# Nanobody edits against a Treponema DUF2229 domain-containing protein

Target, a DUF2229 domain-containing protein from Treponema: MNFVFINPVSKNMYDKRELNNFISAKGFEIVECKTDWIKKVINKYKQRVLSANKTVIDMRCPPAVQLVKNSFPKLDVRYPSIEPILIHCAKEISQNYADKGKIFITTPCESLAEYGNALNLQNTIFITWNDFAKKIGCGLKKTILSESPIPPGFFSPLKVKTKSITGSEEIQNFFEKEDVSGYKLIEMLYCKNGCNNGDGVL

Starting nanobody, numbered sequentially along the chain: QVQLQESGGGLVQAGGSLRLSCAASAAIDSIYSMGWYRQAPGKERAAAAAATSGGATYAADSVKGRFTISRDNAKNTVYLQMNSLKPEDTAVYYCAALVLGPTFSRYWGQGTQVTVSS

Co-folded model of the target and the binder:
Amino acid sequence: MNFVFINPVSKNMYDKRELNNFISAKGFEIVECKTDWIKKVINKYKQRVLSANKTVIDMRCPPAVQLVKNSFPKLDVRYPSIEPILIHCAKEISQNYADKGKIFITTPCESLAEYGNALNLQNTIFITWNDFAKKIGCGLKKTILSESPIPPGFFSPLKVKTKSITGSEEIQNFFEKEDVSGYKLIEMLYCKNGCNNGDGVL
Amino acid sequence: QVQLQESGGGLVQAGGSLRLSCAASAAIDSIYSMGWYRQAPGKERAAAAAATSGGATYAADSVKGRFTISRDNAKNTVYLQMNSLKPEDTAVYYCAALVLGPTFSRYWGQGTQVTVSS
């Protein structure tokens, strides 16, 4: 049995009924996680911000984190051990389905797919949506999203001083020019305007 | 069935360098991801570095800036350049490949020992 998790960006690019019918016809069962990982991840950041004397870095986007660590290795910030939301969901799905068949976790970008594949989850692979769609011969009409289903401003419920940055050049410019100590949390996404512009969905 | 052959391990002093090679029996561009995992005595096997066919890379935090992965499709080979080696890098290093077909399969090499003396 083949299972597929369709990431939120990719799910929203298609008519829901058409996508579900096509996926099922190809012999895949669509799976979802049951846990509200958005809420749980926000709460994990709340705990880190409350306990930190330093600015906390958003860890949800591995390529953004890698850019900052490589370009600013002496930056005096906290990088909490909090995995991306998709990774939490993928671990739950793997735990529930890995003994029942093979699991495809679709991602909006290659960096997140490779991050996930490095975890070596049982009977589970991470694959960009574009590569998965190509594999199954998906010819459905695709709508490129102008906005992410999880847009910038993810941490607004925490009601702390936050800077939200999207785009690799914008991230670089911010850390070159700005004093981070004025913020409790820096939100960062590598792709300009969000994961709807990831290399695995465009 | 993909077979993976590692080479390039050995004994090196702390601060030194090694280059690991992994030759694949299938064309490397048909493999979705290739990489290196390592297992130190008494520990679980963990990813060190990996790369997709599209060029995206992963490196564990413990090796970032020191290890570089690259692919040579003409030779069906992936390389791990390991610089500034530390005693904690001592482990058996396994090449792994993730192959897409009608579904997917993960393949492992036999492993090569890397020992970093202090």
């Amino acid at each position: 049995m083949n299972f597929v998790f369709i990431n939120p960006v990719s799910k929203n690019m298609y008519d829901k009924r058409e996508l579900n019918n096509f996926i099922s016809a190809k012999g895949f069962e669509i799976v979802e996680c049951k846990t509200d990982w958005i809420k749980k991840v926000i709460n994990k950041y709340k705990q880190r911000v409350l306990s930190a004397n330093k600015t906390v870095i958003d860890m949800r986007c591995p390529p953004a984190v890698q850019l900052v660590k490589n370009s600013f290795p002496k930056l005096d910030v906290r990088y909490p051990s909090i995995e991306p939301i998709l990774i939490h969901c993928a671990k739950e799905i793997s735990q529930n389905y890995a003994d029942k068949g093979k699991i495809f976790i679709t991602t909006p970008c290659e960096s997140l797919a490779e991050y996930g594949n490095a975890l070596n989850l049982q009977n589970t692979i991470f694959i960009t949506w574009n590569d998965f769609a190509k594999k199954i011969g998906c010819g459905l009409k695709k709508t490129i999203l102008s906005e992410s289903p999880i847009p910038p401003g993810f941490f607004s419920p925490l009601k702390v001083k936050t800077k939200s940055i999207t785009g690799s050049e914008e991230i670089q410019n911010f850390f070159e020019k700005e004093d981070v100590s004025g913020y409790k949390l820096i939100e960062m996404l590598y792709c300009k305007n969000g994961c709807n512009n990831g290399d695995g969905v465009l | 069935q993909v077979q993976l052959q590692e080479s390039g391990g050995g004994l090196v002093q702390a601060g030194g360098s090694l280059r690991l090679s992994c030759a694949a029996s299938a064309a490397i561009d048909s493999i979705y991801s290739m990489g290196w995992y390592r297992q130190a005595p008494g520990k679980e096997r963990a990813a060190a570095a990996a790369a997709t066919s599209g060029g995206a890379t992963y490196a564990a935090d413990s090796v970032k800036g020191r290890f570089t992965i690259s692919r040579d499709n003409a030779k069906n080979t992936v390389y791990l350049q390991m610089n500034s080696l530390k005693p904690e890098d001592t482990a058996v290093y396994y090449c792994a490949a993730l192959v897409l077909g009608p579904t997917f399969s993960r393949y492992w090499g036999q492993g090569t020992q890397v020992t970093v003396s202090s």

All structures and binding effects here come from computation rather than experiment.

## CDR1, CDR2 and the acidic helix

Round 1 tries S33D+A56V+S105N, which scores below the reference, the best design so far (here, the start). Binder S33 hydrogen-bonds to target E114, whereas D33 puts a negative charge beside that glutamate, a plausible penalty. V56 gains contact with target S111 but loses the backbone hydrogen bond A56 makes to E110. N105, like the serine, only grazes target K102. No edit can be blamed individually.

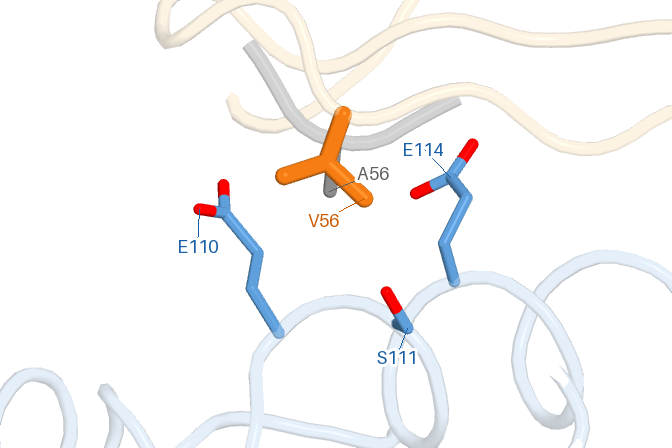
A56V near target E110, S111 and E114, with the old side chain gray, the new one orange and target residues blue. Throughout, dashed lines are the polar contacts of just the one model drawn; only those that persist from model to model count as bonds in the text.

Round 2 brings Y32R+P102I, and predicted affinity falls sharply. Binder Y32 lies against target I127 and hydrogen-bonds to D131 and the T128 backbone, while the backbone of binder P102 bonds to target K135. Arginine might seem to suit D131, but the variant has no reliable placement, so the cause stays uncertain.

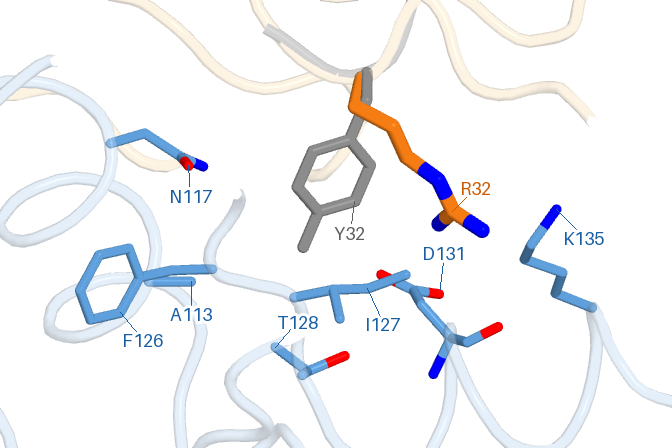
Y32R, overlaid on the reference pose, near target I127, T128 and D131.

In round 3, G54A+A56V+S105Y scores far below the reference. Binder G54 and S105 originally just brush the target, and the variant's contacts cannot be trusted. A56V is shared with round 1, so a branched side chain may fit poorly beside target E110, though it is never tested alone.

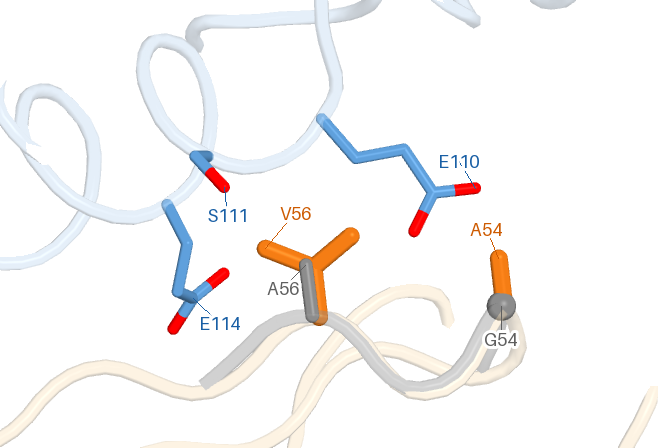
A56V and G54A, overlaid on the reference pose, near target E110, S111 and E114.

## CDR3 and the target's strands

Round 4 makes the single edit F104I, predicted to be very harmful. The binder's F104 ring rests against target K102, F104, N123, T124 and I125, and its backbone bonds to K102. With isoleucine, no dependable complex emerges. In this version of the loop, the smaller side chain may be unable to replace that broad contact.

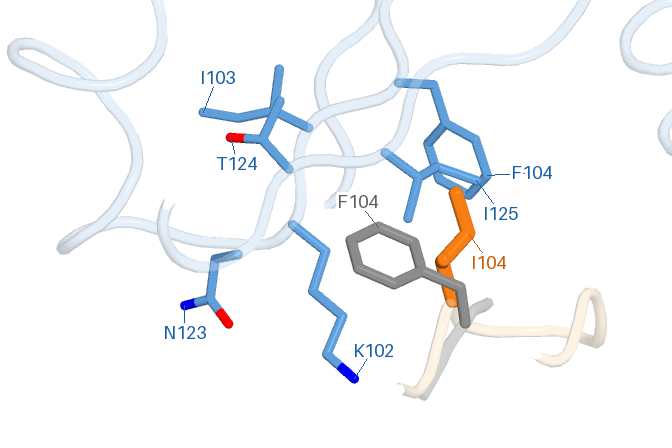
Binder F104I, overlaid on the reference pose, near target K102, F104 and I125.

With L98I+G101A in round 5, predicted affinity rises. Binder I98 keeps the leucine's contact with target I125 and also reaches N117. A101 gives up the glycine's backbone hydrogen bond to target K135. Better packing or a less flexible loop could outweigh that loss, but the edits are not separated. Both enter the reference.

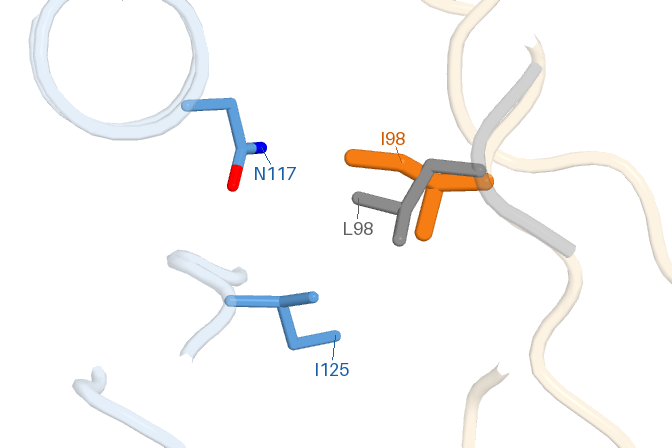
L98I beside target N117 and I125.

Round 6, Y32L+A51N+A101D, scores far below the new reference. Leucine cannot make binder Y32's side-chain hydrogen bond to the target's T128 backbone. The other edits put polar groups where alanines skim target E114 and K135. Without a credible pose, their effects cannot be untangled.

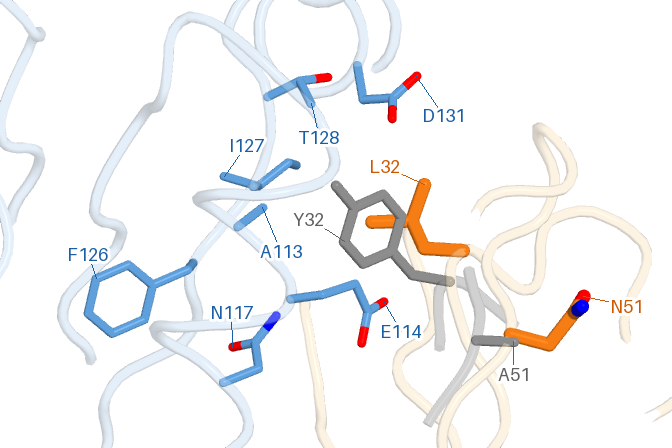
Y32L and A51N near target E114, I127, T128 and D131.

Round 7 combines Y32D+Y58N+S105D, and predicted affinity drops steeply, again with no settled pose. Both binder tyrosines are lost: Y32, and Y58, which covers target Y115 and A118. D32 would also sit near target D131, so lost packing and charge repulsion are both candidate causes. The effect of D105 near target K102 is obscured.

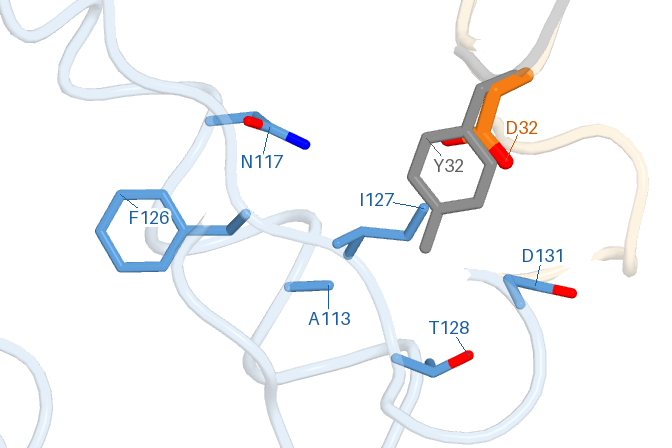
Y32D, overlaid on the reference pose, near target I127, T128 and D131.

## Around target K102 and K135

Round 8 repeats F104I, now alongside I98 and A101, and it scores above the reference. Binder I104 keeps the backbone bond to target K102 and the contacts with target F104 and I125, but leaves N123 and T124 for F132 and K135. Binder S105 gains a hydrogen bond to K102, while binder L100 loses contact with target I127.

F104I is carried forward. Only L98I+G101A distinguishes this variant from that of round 4, so the pair presumably lets the loop seat isoleucine in this largely hydrophobic patch. An edit's value can depend on its neighbours.

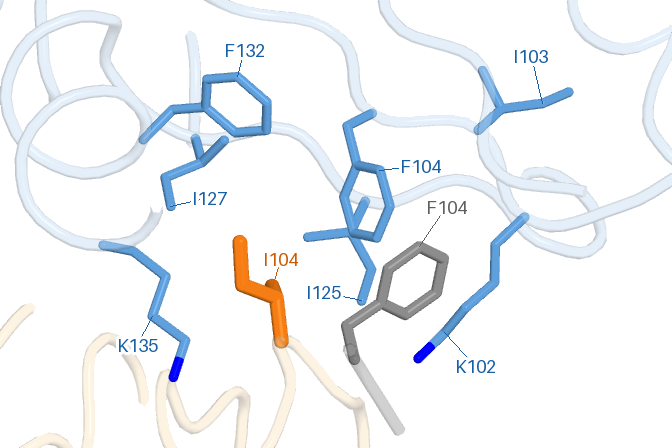
Binder F104I among target F104, I125, F132 and K135.

In round 9, S105D alone is predicted to be harmless, scoring about level with the reference. The binder's hydrogen bond to target K102 becomes a salt bridge. The cost of pulling water away from the charges may offset their attraction. The edit is not kept.

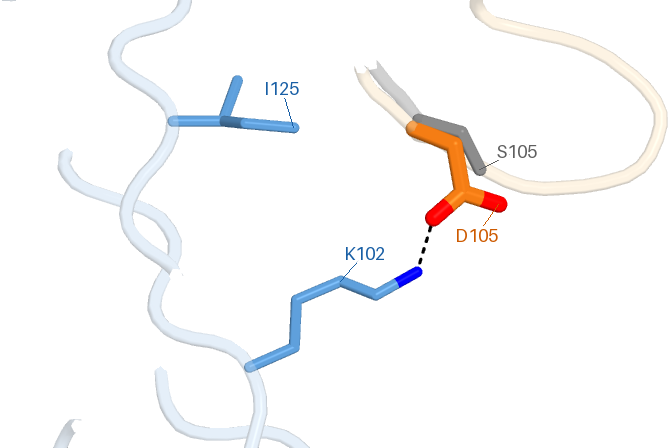
S105D beside target K102 and I125.

Round 10 tries T52N+P102G, and predicted affinity hardly moves. Binder N52 retains the threonine's hydrogen bond to target E110 and adds one to its backbone, while G102 preserves the backbone bond to target K135. Elsewhere, binder Y32 gains a bond to E110, I104 loses target F132, and R106 loses its bond to target N120. Gains and losses may cancel, and the reference stands.

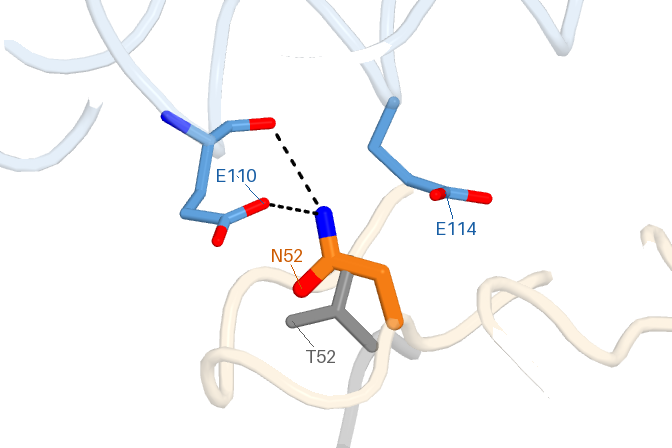
T52N beside target E110 and E114.

Round 11, I104S+S105T, is predicted to be strongly harmful. Binder S104 hydrogen-bonds to target K135 but no longer reaches I125 or F132. T105 drops the serine's bond to target K102, and binder P102 loses its bond to K135. A small polar residue probably leaves the hydrophobic patch underfilled, although T105 may contribute.

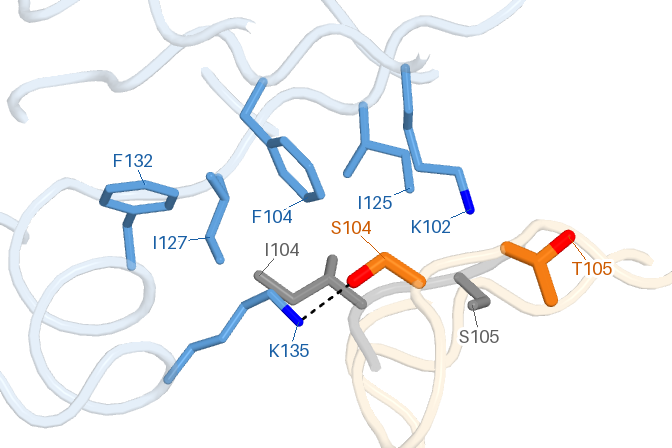
I104S and S105T near target K102, I125, F132 and K135.

For T52S+T57I+S105D in round 12, predicted affinity rises. Binder S52 keeps the hydrogen bond to target E110 and the contact with E114, but packs less against E110. Binder position 57 makes no lasting target contact as either residue, and D105 again forms its salt bridge with target K102. Since S105D alone changed little, the CDR2 edits probably matter, but the contacts do not show how. All three join the reference.

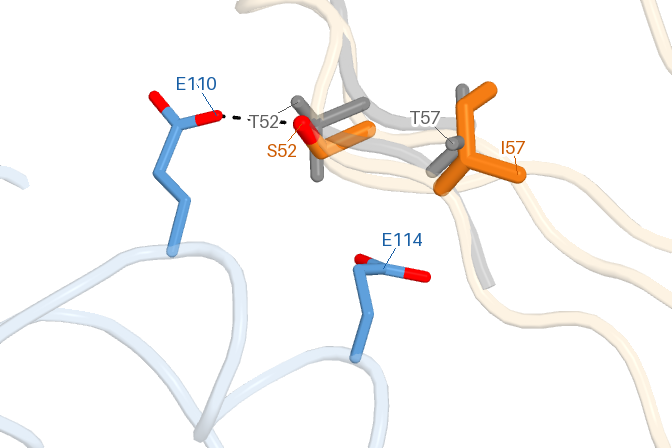
T52S and T57I, with target E110 and E114.

## CDR1 and CDR3 near target I127

Round 13 tests Y32Q, which scores about the same as the reference. Binder Q32 loses the tyrosine's packing and its bond to the target's T128 backbone, making only glancing contacts. Binder L100 now meets target I127 and D131, perhaps compensating. Tyrosine stays, but it appears dispensable here, which cautions against blaming position 32 alone for rounds 2, 6 and 7.

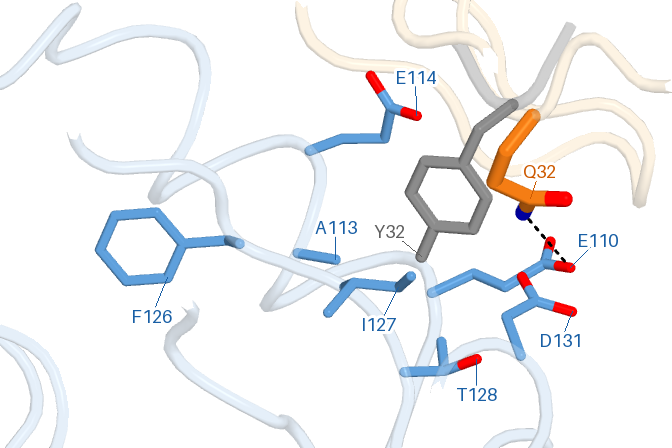
Y32Q near target E110, E114, I127 and D131.

In round 14, Y32F+T103D is predicted to be neutral. Lacking the hydroxyl, binder F32 cannot bond to the target's T128 backbone, but it lies against A113, I127, T128 and D131. Binder S52 also gains a backbone bond to target E114, so new contacts may balance the lost one. D103 remains peripheral and forms no salt bridge with target K135. Neither edit is kept.

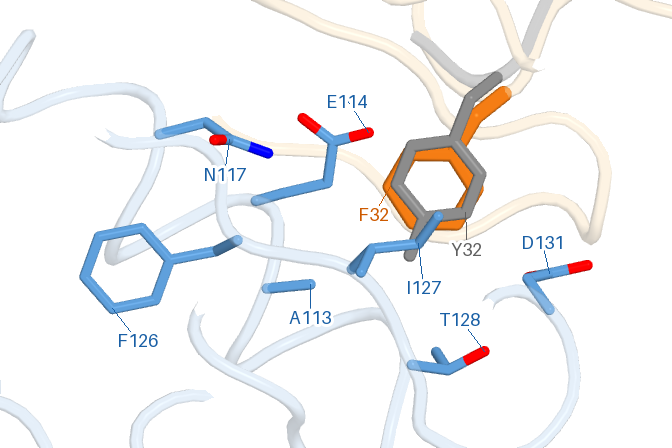
Y32F near target A113, I127, T128 and D131.

With P102M in round 15, predicted affinity holds roughly steady. Binder M102 and L100 lose their backbone bonds to target K135, but binder A101 picks one up. The loop seems able to offer this lysine alternative backbone partners. The reference keeps its proline.

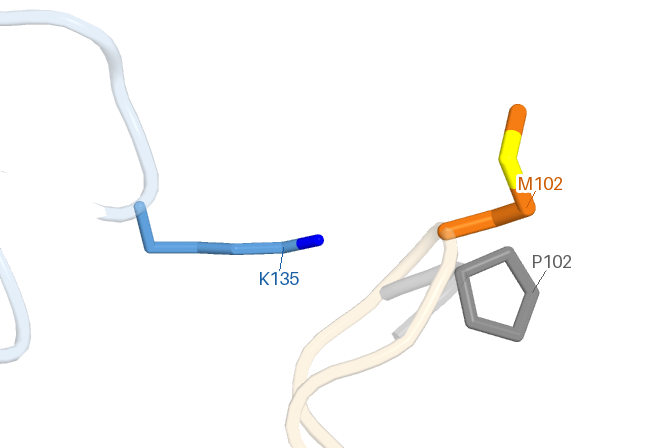
P102M beside target K135.

Round 16, Y32F+L100T, scores on a par with the reference and is not adopted. Binder F32 repeats its contacts from round 14. T100 keeps the leucine's backbone bond to target K135, an interaction that needs no particular side chain.

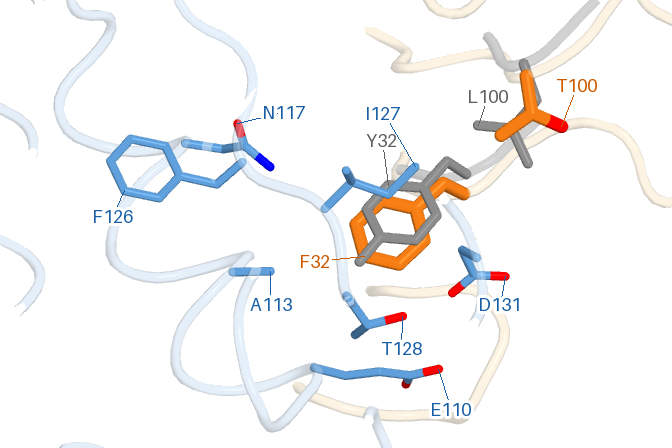
Y32F and L100T near target I127, T128 and D131.

Round 17 makes I98G, and predicted affinity plunges. Glycine removes the binder side chain that touches target N117 and I125, and no trustworthy pose remains. Leucine and isoleucine both support a modelled complex, so hydrophobic bulk seems important here, though glycine may also loosen the loop.

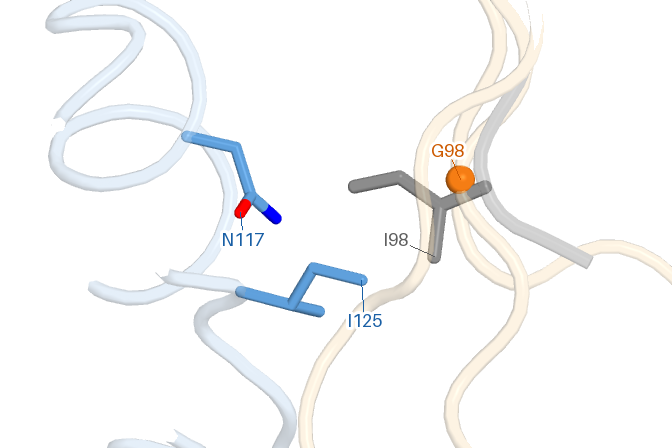
I98G, overlaid on the reference pose, near target N117 and I125.

## The whole interface

The best design is that of round 12, carrying T52S+T57I+L98I+G101A+F104I+S105D. It scores far above the start, and its interface is predicted with confidence.

Final sequence: QVQLQESGGGLVQAGGSLRLSCAASAAIDSIYSMGWYRQAPGKERAAAAAASSGGAIYAADSVKGRFTISRDNAKNTVYLQMNSLKPEDTAVYYCAAIVLAPTIDRYWGQGTQVTVSS

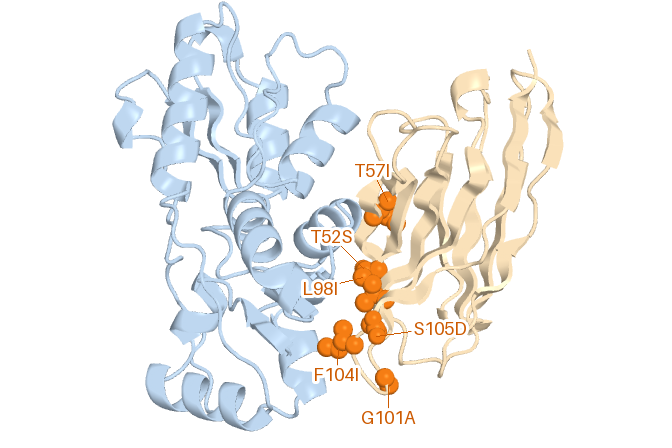
The final complex, with the target pale blue, the binder pale orange and side chains that differ from the start as orange spheres.

The predictions favor hydrophobic side chains at binder positions 98 and 104, both against target I125. Isoleucine suits each, but at 104 it is favored only with L98I+G101A in place. The CDR3 backbone holds target K102 and K135, with some side-chain freedom at binder 100, 102 and 103. Serine or aspartate at binder 105 can pair with K102.

Facing target E110 and E114, the favored design uses small hydrogen-bonding residues, binder S33 and S52, alongside A56. Binder Y58 covers target Y115 and A118, while position 32 accepts tyrosine, phenylalanine or glutamine. The binder's Y37, A47, R106 and W108 meet target N117, A118 and N120, but their importance is untested.

The clearest edit to avoid is glycine at binder 98. Serine at 104, valine at 56, aspartate at 32 or 33 near the target's acidic residues, and removal of the Y58 ring also look unfavorable, though each appears only in combination with other edits.